# Reshaping a nanobody against a bacterial ABM domain protein

The surface this nanobody covered was largely helical. One stretch offered a tryptophan among polar and charged side chains, while another ran from an aspartate through mostly small and nonpolar residues. The target was a bacterial ABM domain-containing protein.

Target sequence: MWRSDDGPILFRNTMRITDGHLEEFRDAVRRAVEFVEAHGPQLMVDVFVDEERMVAHSYQLYRDSDAIREHWQLSDPYIRGVMEHCAVESFEVHGDPDDDIRAGLRPMAEGGVPLTITGRTVGFARFV

Starting nanobody: EVQLVESGGGLVQAGGSLRLSCVASGITGGFTYVAWYRQPPGNERDWVATIMSGLTFYADSVKGRFTVSRDNAKNTLYLQMNSLEPEDTATYYCWDLIYSIWGQGTLVTVSS

Folding the sequences together gives this model.
């Protein structure tokens, strides 16, 4: 159980799928998730698509800020591949990313993407 | 060891243009999250522009006048500055989020 910001960091990315690109988006996401399952630092990646609203939610759990930087460096081509078929509608961070990650995300908010960073009160994870 | 070196600063008259460069050494995998900041004389460092994996973002004060770009084959980040104003006078810094490093800066002076 984590009490404060010592625990992992959770990203929730809400994406608006480009009209007519649903299958291309699904294919790109599958490739990205397969890549990060094999090679990436994430403790969890889970992606959900609401086809009627053309919106997807991606949940990604990172051990720490270094894992976030590792993902961005390692997975860049796959991230770009997904973004060809969507736009970020909102971006939520739960936990305590370091100051460099916070500063790196701030331009997204200034560019018009709603961004929130919310500290942990309490939590745990149980995985096999 | 990763190092960032800015260049291209100098003295320019208002309305002029400059192109800044930031060259990275010791980098593997290219520039993916990189930014320009500036520090006006006697003031704090302000954000200017960011590249995030192909997306670009600009501070309101430079939109339409400045363009950020990169050449990953040369590990180089650029800032094209057009229609310069005296308020753009500052030391300009390159920043890499992945390696958490700053360059030493290059001075831009815009005279009226």

Residues are numbered sequentially along each chain, with no antibody numbering scheme. Every structure and binding outcome here was computed, and none was measured. Each step made one or more substitutions in the baseline, the best nanobody up to that point, and was judged against it.

## Step 1: Y33A

Y33, in the binder's CDR1, rested against target W72. Cutting it back to alanine reduced predicted binding. A33 made no lasting contact, and although binder M52 now reached W72, it left target M108. The ring probably filled space that a methyl group could not.

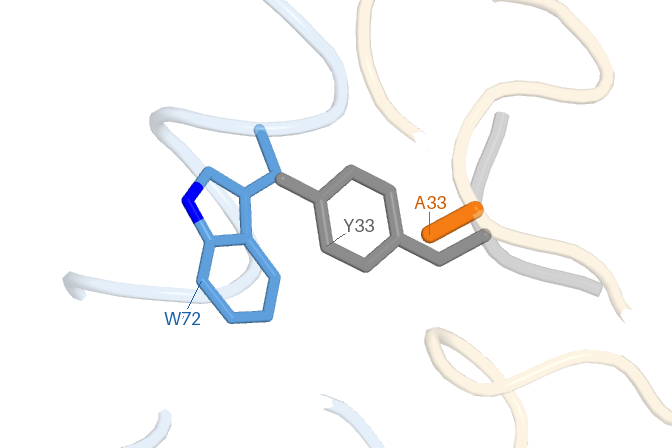
Y33A beside target W72, with the old side chain gray, the new one orange and target residues blue. The close-ups each come from a single predicted structure, whose polar contacts are dashed; the text counts only contacts that most of the models share.

## Step 2: F57L

In CDR2, F57 lay across target P107, M108 and G111. The leucine variant was a better predicted binder and became the baseline. L57 kept P107 and M108 but gave up G111. Since contacts were only lost, they do not explain the gain, though a smaller, flexible side chain may have fitted this helix more easily.

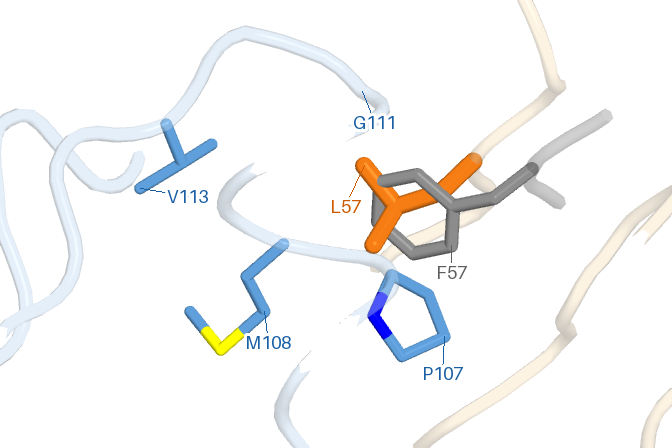
F57L with target P107, M108, G111 and V113.

## Step 3: S53E

S53, also in CDR2, hydrogen-bonded to target D76 and touched I79. Glutamate here was expected to hurt. It retained I79 and formed a hydrogen bond to target W72, but lost the bond to D76. Bringing a negative charge near that aspartate was a likely cost.

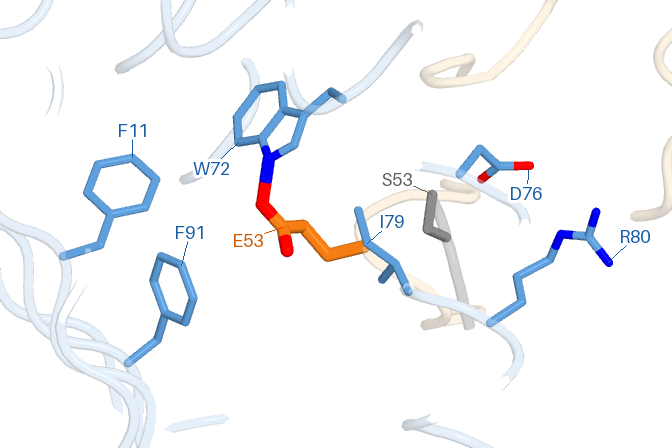
S53E among target residues including W72, D76, I79 and R80.

## Step 4: S53K

Lysine was next to replace the serine beside target D76 and I79. Predicted binding fell sharply. K53 touched only I79 and formed no salt bridge with D76. With both charges faring badly, the site may be too enclosed for a long, charged side chain.

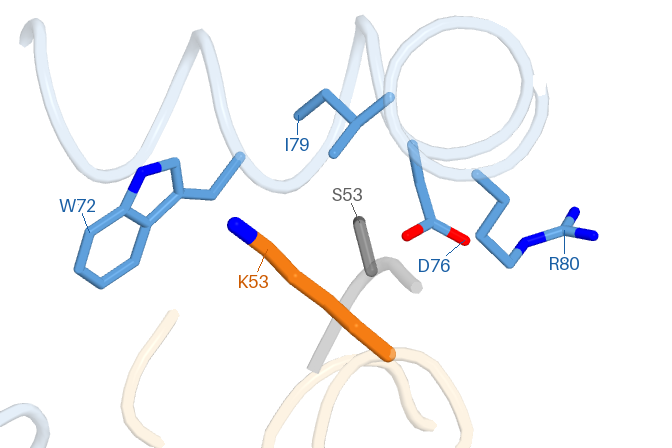
S53K with target W72, D76, I79 and R80.

## Step 5: S53I

Isoleucine then removed the hydroxyl that S53 offered to target D76. Predicted binding was essentially unchanged, and serine stayed. I53 met target W72, F91 and M108, while binder L55 reached target V88. Nonpolar packing apparently made up for the missing hydrogen bond.

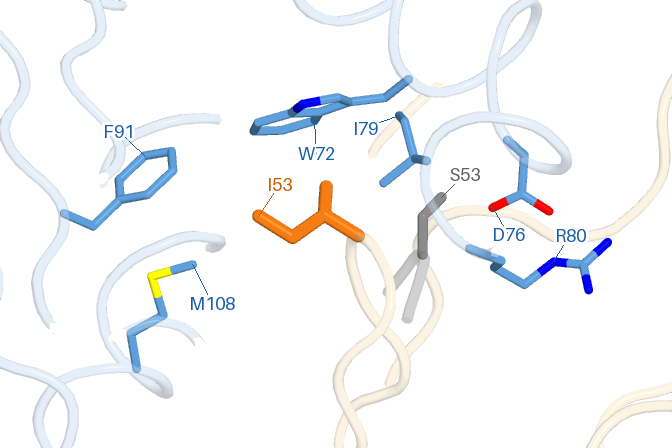
S53I with target residues including W72, D76, F91 and M108.

## Step 6: L97I

L97, in CDR3, sat against target W72, D100 and I101. Its isomer made no real difference to predicted binding and was not kept. I97 held W72 and traded the other two for G104. Binder M52 and I98 gained W72 as binder Y33 lost G104, so the changes may have cancelled out.

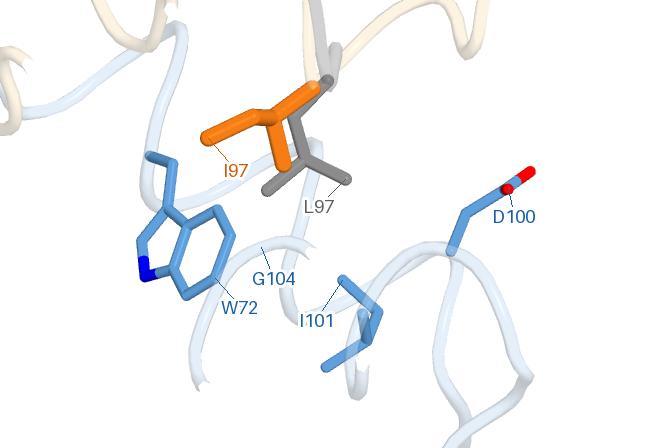
L97I with target W72, D100, I101 and G104.

## Step 7: T32S

T32, in CDR1, leaned on target D76. Removing its methyl group improved predicted binding, and S32 was carried forward. Serine touched the same aspartate and no other contacts changed, leaving the gain without a clear structural explanation.

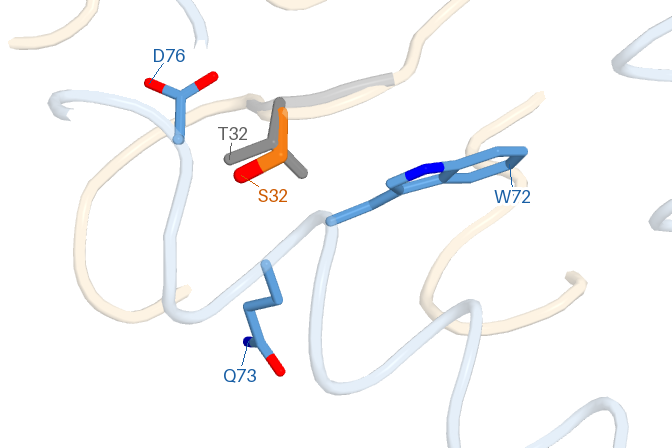
T32S near target W72, Q73 and D76.

## Step 8: L57I

Binder L57 covered target P107 and M108. Isoleucine gave a poorer predicted binder, despite touching the same pair. The contacts do not distinguish the two, but branching next to the backbone may have suited this spot less well.

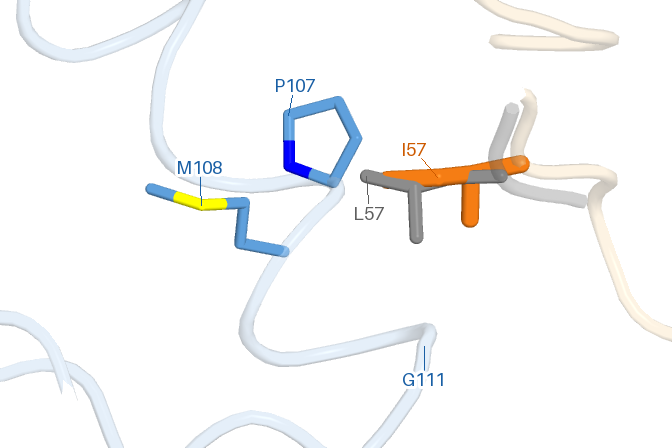
L57I with target P107, M108 and G111.

## Step 9: T50A

T50, in CDR2, only grazed target P107. With alanine, predicted binding was greatly reduced. A50 actually made firmer contact with P107, and binder S32 gained a hydrogen bond to target D76. However, binder Y33 lost its hold on target G104, and binder S53 nestled less closely against D76. Threonine may have helped to position the surrounding side chains.

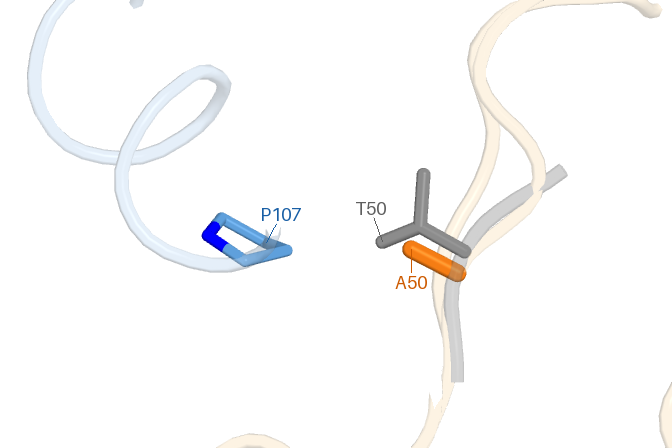
T50A beside target P107.

## Step 10: Y33F

Binder Y33 now touched target W72 and G104, with a hydrogen bond to the G104 backbone. Phenylalanine improved predicted binding and joined the baseline. F33 kept both contacts without that bond. Elsewhere, binder L57 shifted from target P107 to G111, and binder D60 gained a backbone hydrogen bond with target E110, despite their like charges. Together with the alanine result, this suggests that the ring was the useful part and that the hydroxyl was a poor match for nonpolar surroundings.

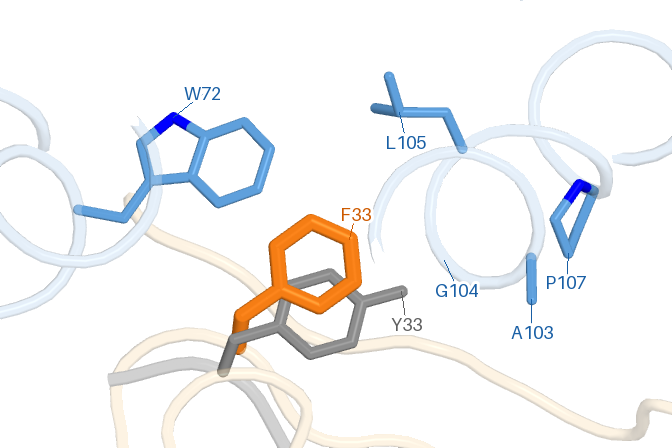
Y33F with target W72, A103, G104, L105 and P107.

## Step 11: M52I/L55F/Y58L/L97A

Three of these binder residues were in CDR2 and made only faint contact: M52 with target M108, L55 with M108 and V113, and Y58 with E110 and G111. The fourth, L97, lay firmly against target W72, D100 and I101.

The combination was a far poorer predicted binder. I52 settled against target M108 and F55 against M83, V88 and M108, while L58 remained peripheral. A97 merely brushed target D100 and G104, and the bond between binder D60 and target E110 disappeared. A gap left by L97 is a plausible cause, but no substitution can be blamed individually.

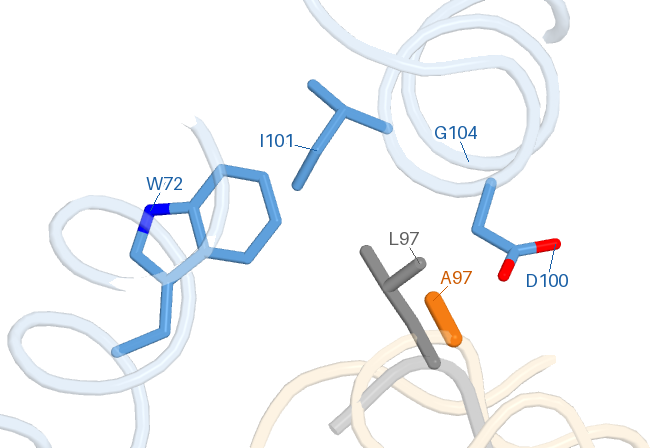
L97A, one of the four substitutions, with target W72, D100, I101 and G104.

## Step 12: V34A/M52L/S53N/S100N

Binder V34, in CDR1, had no stable target contact, and M52 skimmed target M108. S53 hydrogen-bonded to target D76 and touched I79, while S100, in CDR3, hydrogen-bonded to target D100.

Together the substitutions were expected to help, and all four entered the baseline. A34 still made no contact, but L52 lay against target W72. N53 kept the D76 bond and added one to the W72 backbone, and N100 kept its bond to target D100 while fitting more snugly against it. Binder F33 also reached target L105. Asparagine can donate and accept hydrogen bonds without adding charge, which may suit both acidic sites, though the credit belongs to the set.

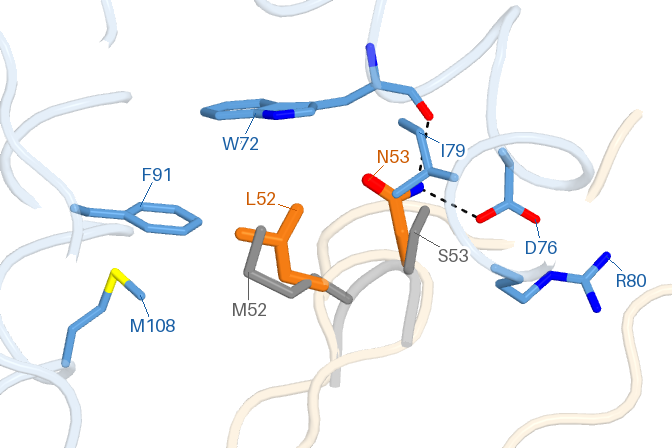
S53N and M52L with target residues including W72, D76, I79 and M108.

## Step 13: L52I

Binder L52 was in contact with target W72. Swapping it for isoleucine left predicted binding about level, so leucine remained. I52 lost W72 and only brushed target M108, suggesting that this particular contact with the tryptophan was dispensable.

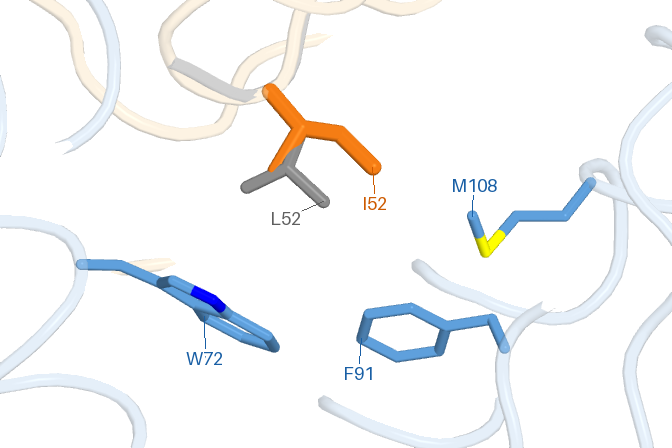
L52I with target W72, F91 and M108.

## Step 14: Y58F

Binder Y58 sat at the fringe, just within reach of target E110 and G111. Phenylalanine was expected neither to help nor to hurt, and was not adopted. Its contacts were equally faint, so the hydroxyl probably contributed little.

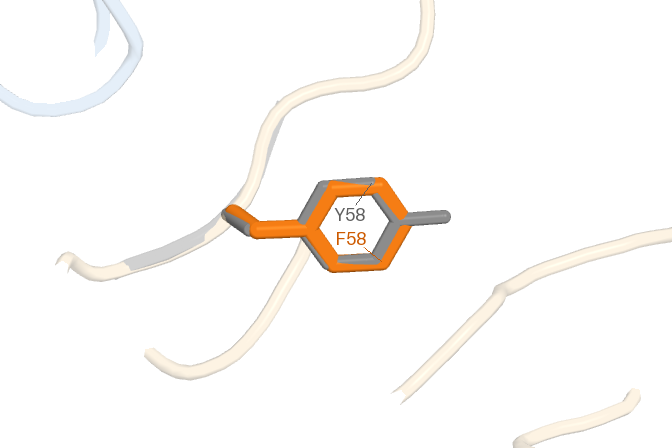
Y58F, with no target residue near enough to be drawn.

## Step 15: S32A

By this point, binder S32 made only glancing contact with target W72, Q73 and D76. Predicted binding held steady with alanine, and the baseline stood. A32 rested on target Q73, and binder I98 regained target W72. A hydroxyl at position 32 seemed unnecessary.

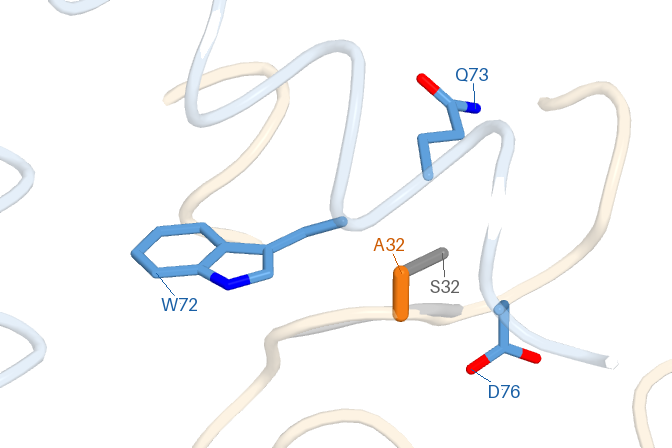
S32A near target W72, Q73 and D76.

## Step 16: G54R

G54, in CDR2, lay at the edge of target R80 and M83. Arginine reduced predicted binding severely. R54 reached target M83 and E84, but two hydrogen bonds to the target backbone vanished, from binder N53 to W72 and from binder K63 to E110. The loop may need glycine's flexibility, or a bulky positive group near target R80 may have displaced the binder.

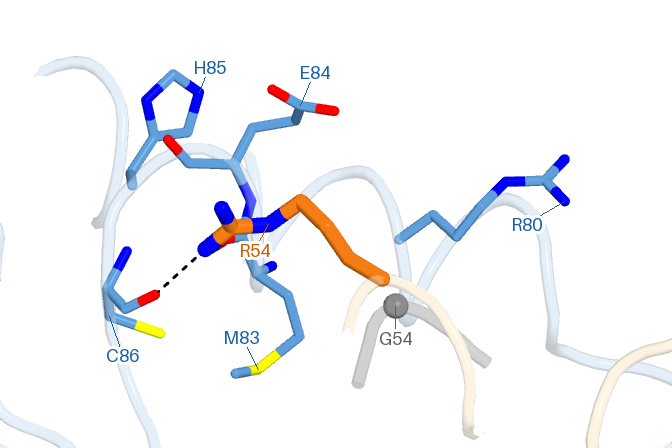
G54R with target R80, M83, E84, H85 and C86.

## Step 17: S32T

This substitution restored the original threonine in place of S32, which lightly touched target W72, Q73 and D76. Predicted binding was about the same, and serine was retained. T32 hydrogen-bonded to the W72 backbone and lay against Q73 and D76. Serine's earlier advantage may therefore have depended on neighbors that had since changed.

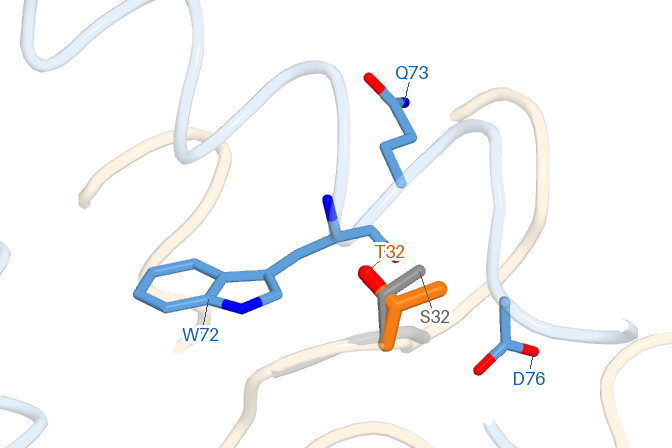
S32T near target W72, Q73 and D76.

## What this target wants from a binder

The best design was the baseline from step 12, carrying T32S/Y33F/V34A/M52L/S53N/F57L/S100N. It was a far better predicted binder than the starting nanobody, and its interface was modelled with confidence.

Final nanobody: EVQLVESGGGLVQAGGSLRLSCVASGITGGFSFAAWYRQPPGNERDWVATILNGLTLYADSVKGRFTVSRDNAKNTLYLQMNSLEPEDTATYYCWDLIYNIWGQGTLVTVSS

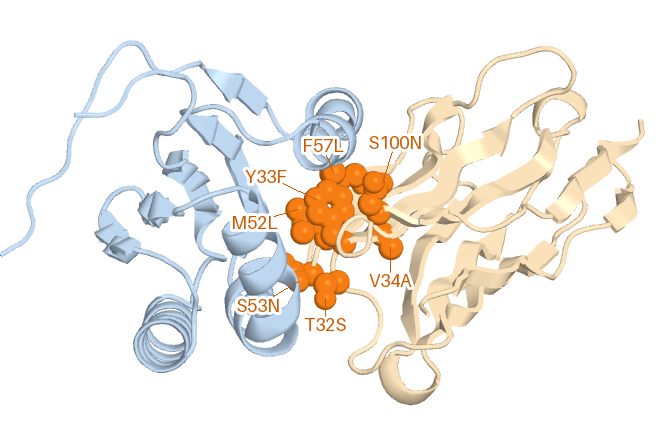
The final complex, with the target pale blue, the binder pale orange and side chains that differ from the start shown as orange spheres.

The predictions favor nonpolar cover for target W72 and the helix around G104. At binder position 33, phenylalanine did better than tyrosine, and alanine did worse. Position 97 accepted leucine or isoleucine against W72. Beside target M108, position 57 preferred leucine to both phenylalanine and isoleucine. Binder W47, W95 and I98 supplied further packing but were never varied.

At the polar sites, the predictions favor uncharged partners. The final design paired binder N53 with target D76 and binder N100 with target D100, although both arrived in a group and isoleucine had matched serine at 53. Binder Y99 hydrogen-bonded to target Q73, and framework R70 formed a salt bridge with target D76; neither was tested. Binder positions 32, 52 and 58 tolerated conservative changes in the final background.

The substitutions to avoid, by these predictions, are glutamate or lysine at binder position 53, alanine at 33 or 50, and arginine at 54. T50 and G54 hardly touched the target, yet replacing either was expected to hurt badly, so the predictions favor keeping both.